# Fitting a minibinder to a mixed surface on a Bacillaceae minor capsid protein

This site on a Bacillaceae minor capsid protein posed a problem of mixed chemistry. Two isoleucines and an arginine on a helix lay beside strands bearing aromatic and polar side chains. A binder had to cover greasy surface without stranding polar groups away from water.

Target sequence: MDFIKQISNYLTKNAPLNAPLVSPILSSDASSVAIRETPSSVGARYINKGKTLHFQFQILVKDPSIIKARETINTIFTAIDGLPSAAITSTDGSFLMTKCECSTLPSWVETNERNEHIYTAIFVAEIEQGGK

Starting 80-residue binder: SRSREFFEQHMAEMPPEHRPLMRRLVRSAGLTPSMVRHMPVDELLDRLEAAQKANGVEDDLFDRALSAWIAAPAKVRRAQ

Modelled complex:
Amino acid sequence: MDFIKQISNYLTKNAPLNAPLVSPILSSDASSVAIRETPSSVGARYINKGKTLHFQFQILVKDPSIIKARETINTIFTAIDGLPSAAITSTDGSFLMTKCECSTLPSWVETNERNEHIYTAIFVAEIEQGGK
Amino acid sequence: SRSREFFEQHMAEMPPEHRPLMRRLVRSAGLTPSMVRHMPVDELLDRLEAAQKANGVEDDLFDRALSAWIAAPAKVRRAQ
């Protein structure tokens, strides 16, 4: 399933980022944005063997400018919170996203030893796989 | 008080060239040492951005001063 790839493509096209989006961890550059899958769950299972996944992923933003880090994570939030059915499409038919919602709002995490400010947000995409 | 001591240690850890601006903005925002010590960072940023605008502080100068100031609290907490 290529959901991380497709959501990453969507963000790169639709949100002004402080750095190129990487996965699964922040780069060593002073400015960095990362996306990674976090523990996810299975929602519903259907008689036709289809299922709903609650695909959880985390965004991390790092920047020497706290304003730029906060603006970047908030821009990502605005771009993907509340996305409707089929807004993120699979290229191989492996999934159908039915919605995407923020589960942990953008917030400051820490400032590291290099004076780079780190923000995070967590999202859950509801994804249907299999069945019809 | 302990909140005043924390605030002064926090200011001392940041670059001295930014201290006058940050003191001005903290005062203009109506932030006491206790509020600075206990307020979540994102709420503190909201208050300081409002003060920036009210005082006509240029965006780049504000960004540099604020970024340095927020970096100082983490170092103070770890050092204590």

All structures and binding outcomes here were computed, and none was checked by experiment.

The starting binder engaged the site with two helices. On helix 4, Val41 rested against target Trp108, Leu45 against target Ile66 and Arg70, and Asp42 and Asp46 both paired with that arginine. Helix 5 contributed Asp63, Leu66, Ser67, Ile70 and Ala71, which ran across target Ser65, Ile66, Ile67, Asn115 and His117.

Each candidate was built on the running best, initially this starting design. Replacements always refer to the binder.

## 1. Asp63Tyr

For the Asp63Tyr variant, the predicted strength of binding shrank sharply. Binder Asp63, on helix 5, had hydrogen-bonded to target Ser65 while lying against target Ile67. With tyrosine there, no reliable complex emerged. The ring was probably too bulky, and its hydroxyl too far out, to reproduce that short polar link.

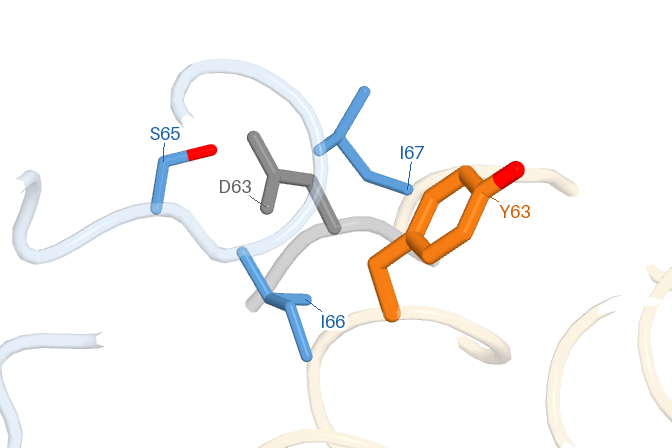
Asp63Tyr beside target Ser65, Ile66 and Ile67, with the old side chain gray, the new one orange and target residues blue. Each close-up shows one of several predicted models, with close polar atoms joined by dashes; the text goes by what most predictions agree on, which may be fewer bonds.

## 2. Val41Ile, Leu66Ala, Ala68Glu and Ile70Phe

Judged against the running best, these replacements conferred improved predicted binding. Binder Ile41 kept valine's contact with target Trp108, and position 68 still made no lasting contact. Ala66 only grazed target Ile66, where leucine had covered both isoleucines. Phe70 lay against target Ile66 but gave up the contact with target His117.

Meanwhile, binder Leu45 and Phe62 picked up target Ile67. Trimming one side chain and enlarging another may have let the nonpolar face settle differently, though no single replacement could be credited. This candidate became the running best.

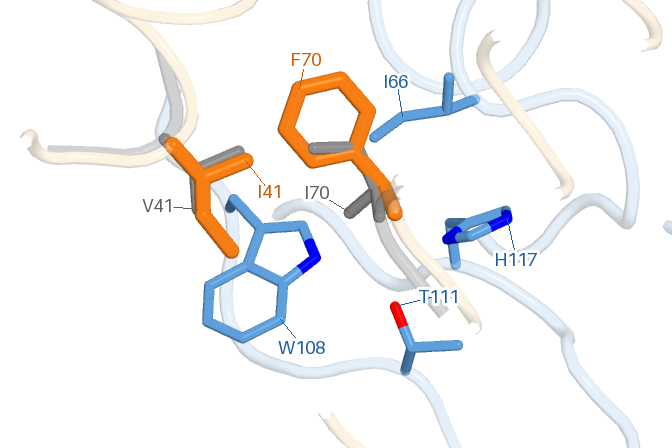
Ile70Phe and Val41Ile with target Ile66, Trp108, Thr111 and His117.

## 3. Val26Arg, Ile41Val and Glu49Leu

Taken as a whole, this variant was predicted to bind far more tightly than the running best. The contacts hardly explained it. Binder position 26, on helix 2, stayed clear of the target, the restored Val41 still met target Trp108, and Leu49 brushed target Ile67 and Arg70 as lightly as glutamate had. Leucine may have suited that partly greasy rim or steadied helix 4, but its effect was not isolated. All three replacements were carried forward.

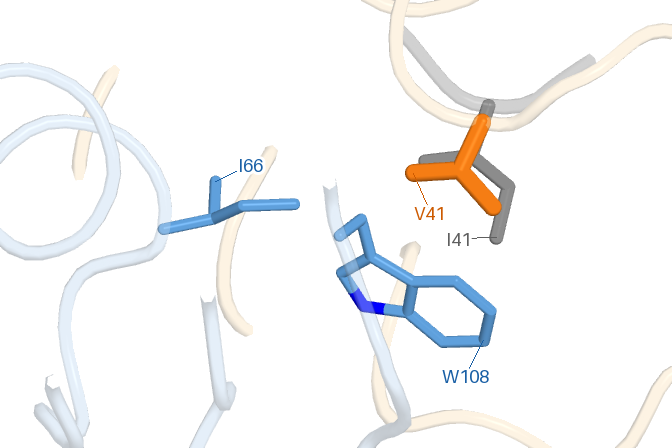
Ile41Val near target Ile66 and Trp108.

## 4. Glu13Arg

Predicted affinity after Glu13Arg stood below that of the running best. Neither side chain at this helix 1 position had a lasting contact with the target. Binder Phe70 even gained a backbone hydrogen bond to target Thr111, so the contacts did not account for the decline. The charge reversal may have disturbed the binder's own electrostatics, and it was dropped.

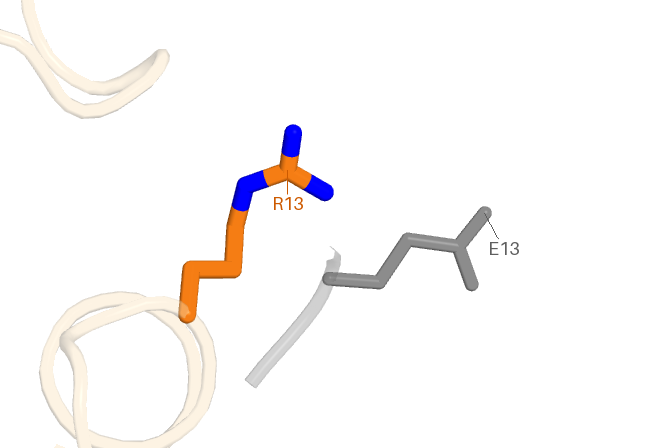
Glu13Arg, with the old binder overlaid on the new pose and no target residue near enough to draw.

## 5. Gln9Ala, Asn55Leu and Asp59Pro

For this variant, the predicted strength of binding persisted at about the same level. The positions, on helices 1, 4 and 5 respectively, were off the interface before and after. Binder Leu49 settled against target Ile67, but that brought no clear benefit, and the running best stayed unchanged.

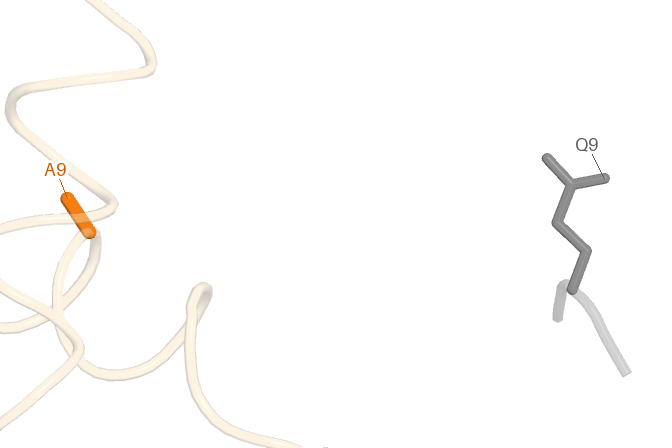
Gln9Ala, with the old binder overlaid on the new pose and no target residue within drawing range.

## 6. Val41Ala, Asp63Glu, Ser67Thr and Phe70Asp

Judged against the running best, this set conferred greatly diminished predicted binding, with no dependable pose. Binder Ser67 had hydrogen-bonded to the backbone of target Ile66 and, through its own backbone, to target His117. Threonine's extra methyl could have crowded that fit, while Glu63 lengthened the side chain serving target Ser65. Ala41 offered target Trp108 less surface, and Asp70 put a charge where a ring had covered target Ile66. Any of these might have contributed.

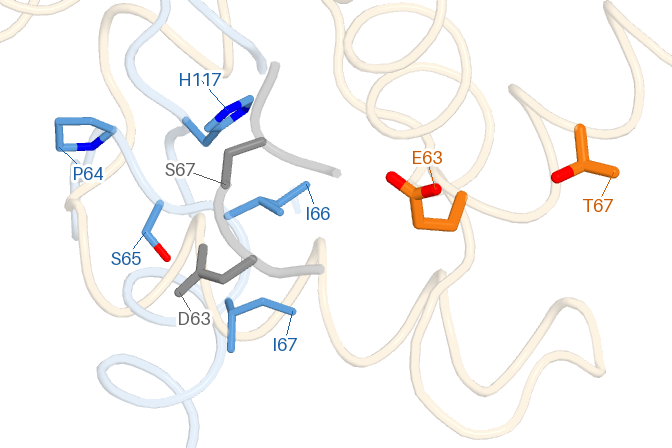
Ser67Thr and Asp63Glu overlaid on the earlier pose, near target Ser65, Ile66, Ile67 and His117.

## 7. Gln9Ala, Asp59Pro and Trp69Tyr

On its own, this variant was expected to bind far less tightly than the running best. None of these positions held a contact with the target in either design. The first two replacements had been tolerated alongside Asn55Leu in candidate 5, which cast suspicion on Trp69Tyr without isolating it. The tryptophan may have braced helix 5 within the binder.

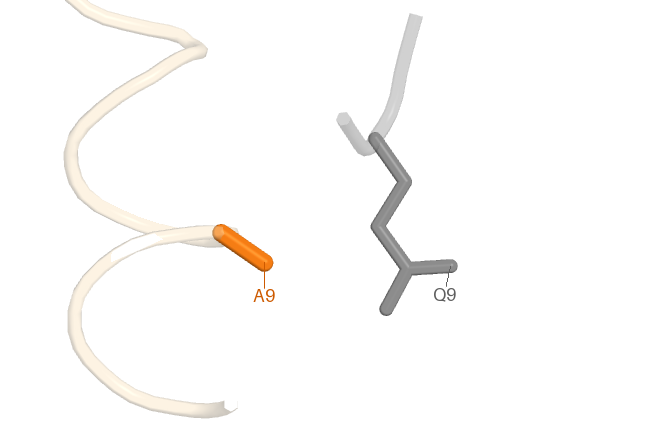
Gln9Ala, with the old binder superimposed on the new pose and no target residue close enough to show.

## 8. Asp42Asn, Leu45Ala, Asp63Leu and Phe70Met

Predicted affinity after these replacements stood far below that of the running best, and the binder found no convincing placement. Binder Asp42 had formed a salt bridge and a backbone hydrogen bond with target Arg70, hydrogen-bonded to the target Trp108 backbone, and both bonded to and leaned on target Tyr119. Asparagine kept its shape but lacked the charge.

Ala45 also removed most of a side chain touching target Ile66, Ile67 and Arg70. Leu63 could not hydrogen-bond to target Ser65, and Met70 exchanged a rigid ring for a flexible chain. The blame could not be divided.

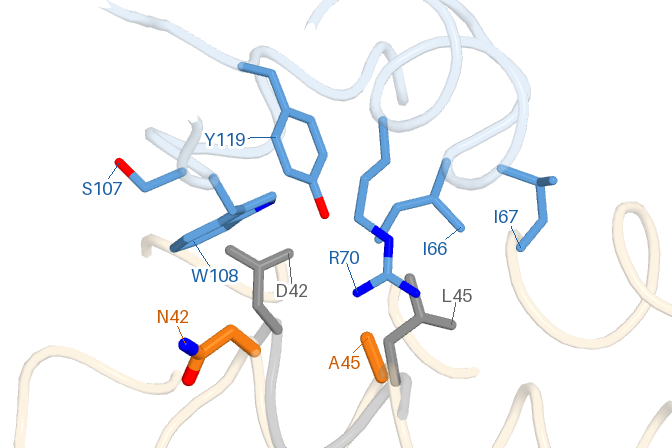
Asp42Asn and Leu45Ala overlaid on the earlier pose, with target Ile66, Ile67, Arg70, Trp108 and Tyr119.

## 9. Val41Met, Asp42Lys, Leu45Ile and Asp46Ser

For this helix 4 variant, the predicted strength of binding fell steeply, leaving no trustworthy complex. Both acids that had paired with target Arg70 were gone, and Lys42 brought a like charge in place of one. That seemed the likeliest cause, although Met41 and Ile45 also reshaped the surfaces facing target Trp108 and the isoleucines.

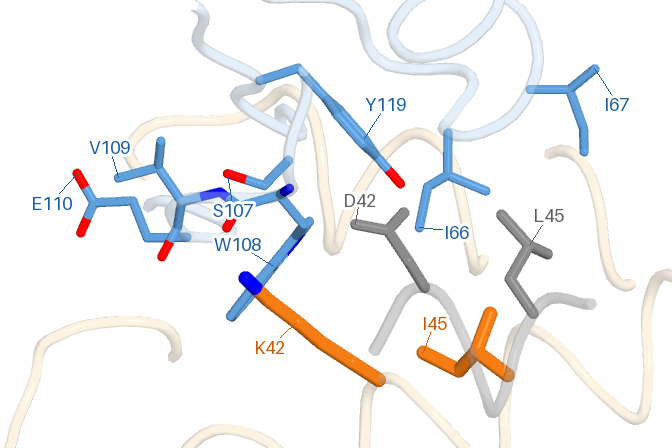
Asp42Lys and Leu45Ile overlaid on the earlier pose, with target Ile66, Ile67, Trp108 and Tyr119.

## 10. Val41Thr, Asp42Asn, Asp63Ser and Ala71Val

Judged against the running best, this combination conferred much weaker predicted binding, and its pose was uncertain. Asn42 again removed a charge facing target Arg70, and Thr41 introduced a hydroxyl beside target Trp108. Ser63 may have been too short to reach target Ser65, while Val71 added bulk where alanine had fitted against target Asn115. Their separate effects were unknown.

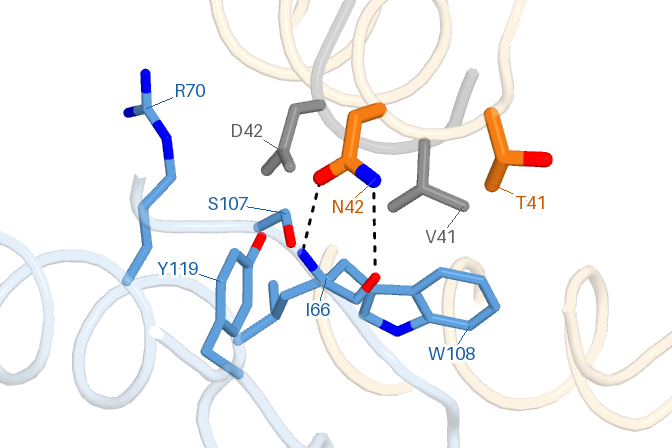
Asp42Asn and Val41Thr with target Ile66, Arg70, Trp108 and Tyr119.

## 11. Leu45His, Asp46Asn, Leu49Met and Ala66Pro

Taken together, these replacements were predicted to leave the binder gripping far less tightly, with no settled pose. His45 brought a polar ring to the target's isoleucines, and Asn46 gave up the charge that paired with target Arg70. Binder positions 49 and 66 had made only glancing contacts, but a proline within helix 5 could have distorted its backbone.

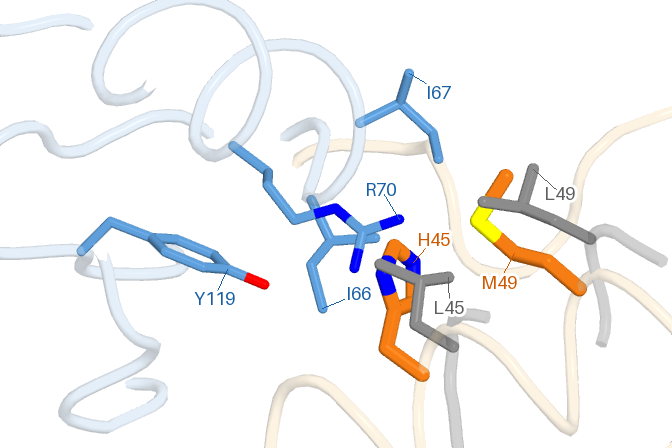
Leu45His and Leu49Met overlaid on the earlier pose, with target Ile66, Ile67, Arg70 and Tyr119.

## 12. Leu49Val, Phe62Met and Phe70Ile

Predicted affinity after these replacements stood far beneath the running best's, and no reliable arrangement appeared. All were nonpolar, but they removed the rings lying on target Ile67 and Ile66 and shortened the rim residue at 49. Ile70 had been workable in the starting design, next to binder Leu66, so shape and neighbors probably mattered as well as greasiness.

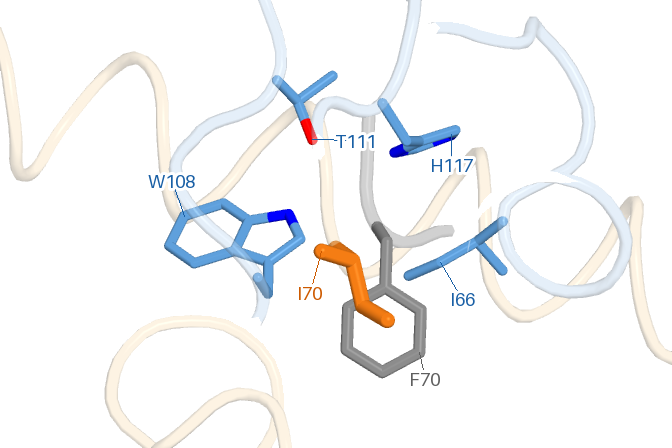
Phe70Ile overlaid on the earlier pose, with target Ile66, Trp108, Thr111 and His117.

## 13. Asp42Ile

For the Asp42Ile variant, the predicted strength of binding dropped drastically, and no credible pose remained. Isoleucine could supply neither the salt bridge to target Arg70 nor side-chain hydrogen bonds to target Tyr119 and the Trp108 backbone. This single replacement supported a need for the carboxylate, consistent with the earlier asparagine and lysine variants.

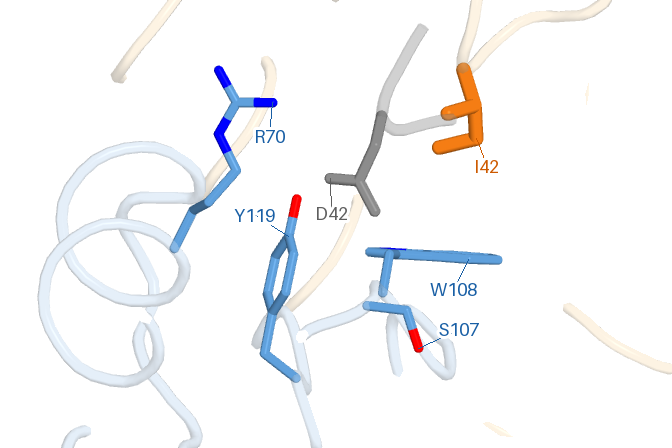
Asp42Ile overlaid on the earlier pose, with target Arg70, Ser107, Trp108 and Tyr119.

## 14. Ser34Arg

Judged against the running best, Ser34Arg conferred essentially no change in predicted binding. This helix 3 position had no lasting contact with the target as serine or arginine, so the long charged side chain presumably stayed in solvent. It was not kept.

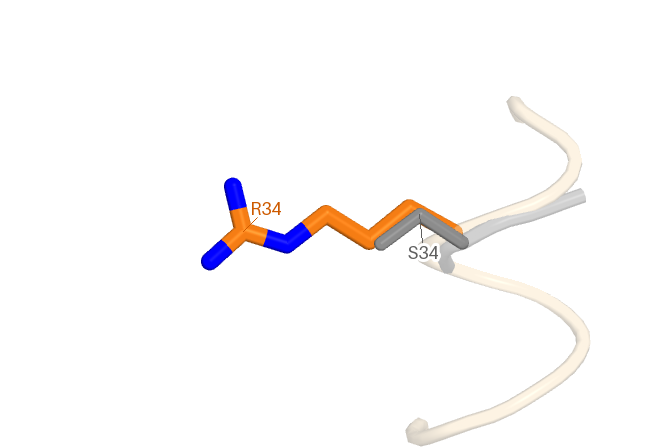
Ser34Arg, with no target residue near enough to draw.

## 15. Asp46Leu

Taken alone, the Asp46Leu variant was expected to bind much less tightly than the running best, and could not be placed with confidence. The aspartate's only steady contact had been its salt bridge with target Arg70, which leucine could not form. Binder Asp42 was apparently not enough to satisfy that arginine.

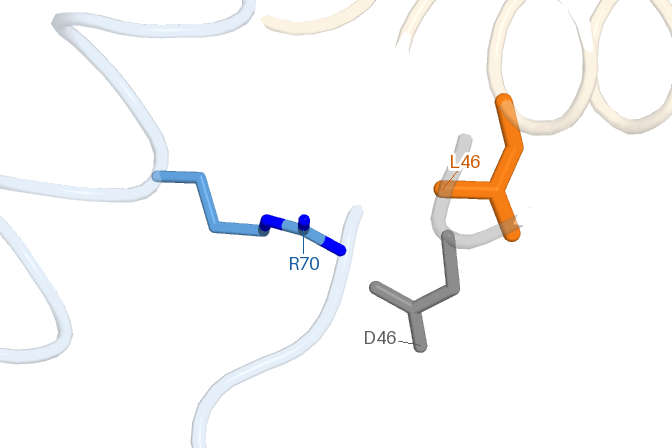
Asp46Leu overlaid on the earlier pose, beside target Arg70.

## 16. Phe70Trp

Predicted affinity after Phe70Trp stood far below that of the running best, with no dependable complex. Phenylalanine had rested on target Ile66. Tryptophan kept the aromatic character, but its larger ring system probably did not fit the same space.

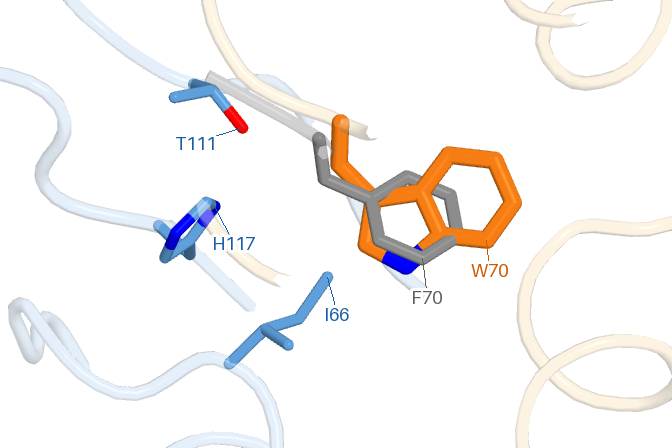
Phe70Trp with target Ile66, Thr111 and His117.

## 17. Leu45Glu

For the Leu45Glu variant, the predicted strength of binding shrank severely, and the pose became unreliable. Leucine had nestled among target Ile66, Ile67 and Arg70. Another acid near the arginine might seem attractive, but here it probably buried a charge against hydrocarbon, close to the binder's Asp42 and Asp46.

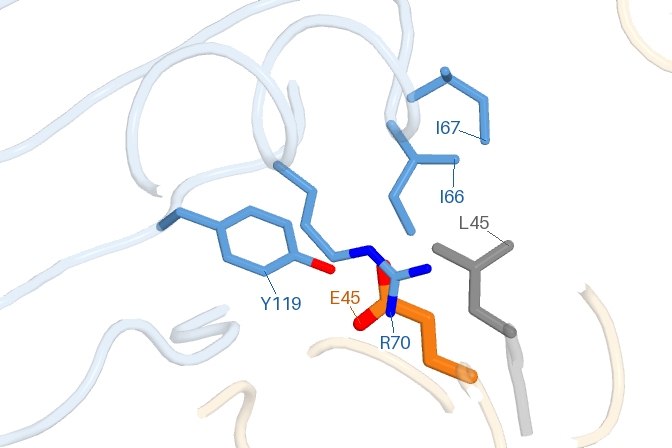
Leu45Glu overlaid on the earlier pose, with target Ile66, Ile67, Arg70 and Tyr119.

## 18. Leu49Glu, Asp63Asn, Ser67Gln and Phe70Ile

Judged against the running best, these replacements conferred far poorer predicted binding and no well-defined complex. Positions 49 and 70 reverted to their starting residues, undoing parts of two earlier gains. Asn63 neutralized the partner of target Ser65, and Gln67 was probably too long for serine's close approach to the target Ile66 backbone. No single cause could be identified.

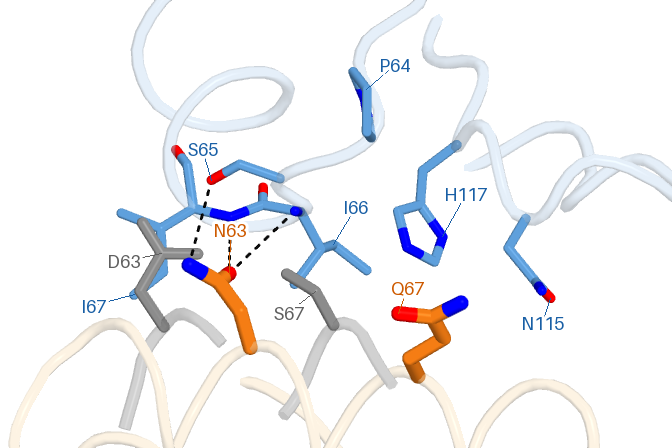
Asp63Asn and Ser67Gln with target Ser65, Ile66, Ile67, Asn115 and His117.

## 19. Pro73Val

Taken alone, the Pro73Val variant was predicted to bind more tightly than the running best. Neither residue made a steady contact with the target, but binder Arg78 gained a hydrogen bond to the target Thr111 backbone, while binder Leu45 lost touch with target Ile67. Removing proline restored a backbone NH, which may have regularized helix 5 and brought its end toward the target. This replacement was kept.

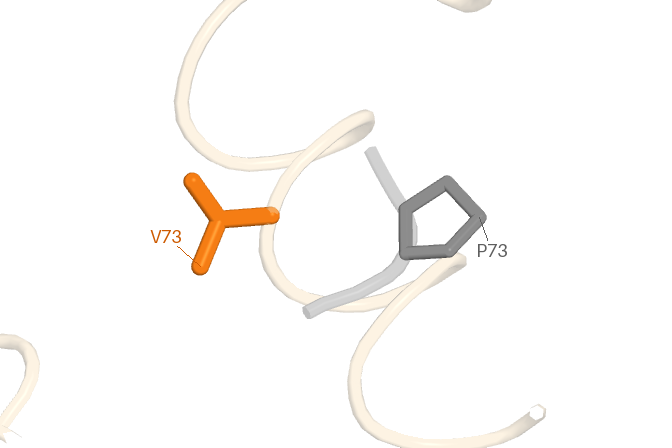
Pro73Val, with the old binder overlaid on the new pose and no target residue close enough to draw.

## What this target wanted from a binder

Candidate 19 was the best overall, carrying Val26Arg, Glu49Leu, Leu66Ala, Ala68Glu, Ile70Phe and Pro73Val. It had a confidently modelled interface and was predicted to bind far better than the starting design.

Final binder sequence: SRSREFFEQHMAEMPPEHRPLMRRLRRSAGLTPSMVRHMPVDELLDRLLAAQKANGVEDDLFDRAASEWFAAVAKVRRAQ

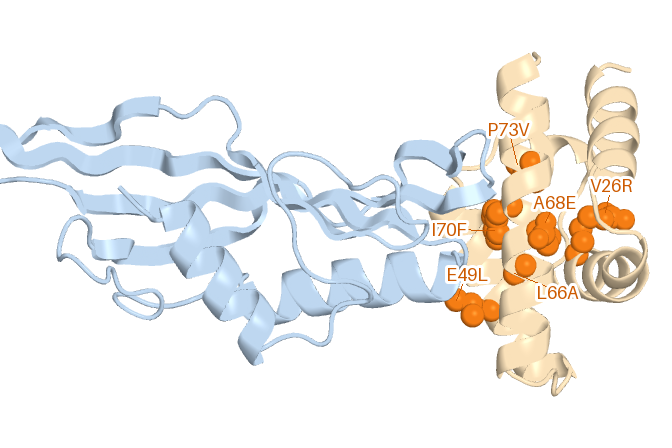
The final complex, with the target pale blue, the binder pale orange and side chains that differ from the start as orange spheres.

The predictions favored two acids, binder Asp42 and Asp46, facing target Arg70, with Asp42 also linking to target Tyr119 and the Trp108 backbone. They favored well-fitted nonpolar side chains alongside: binder Val41 on target Trp108, Leu45 and Phe70 on target Ile66, and Phe62 on target Ile67.

Short polar groups completed the modelled interface, with binder Asp63 at target Ser65 and binder Ser67 at target Ile66 and His117, although Ser67 was never varied alone. Farther along helix 5, binder Ala71 lay against target Asn115, while Ala74 and Arg78 reached target Thr111.

The predictions argued against losing either acid, putting a charge at binder position 45, or fitting oversized rings at 63 or 70. They favored valine over proline at 73, and advised care with binder Glu13 and probably Trp69, even though neither held a contact with the target.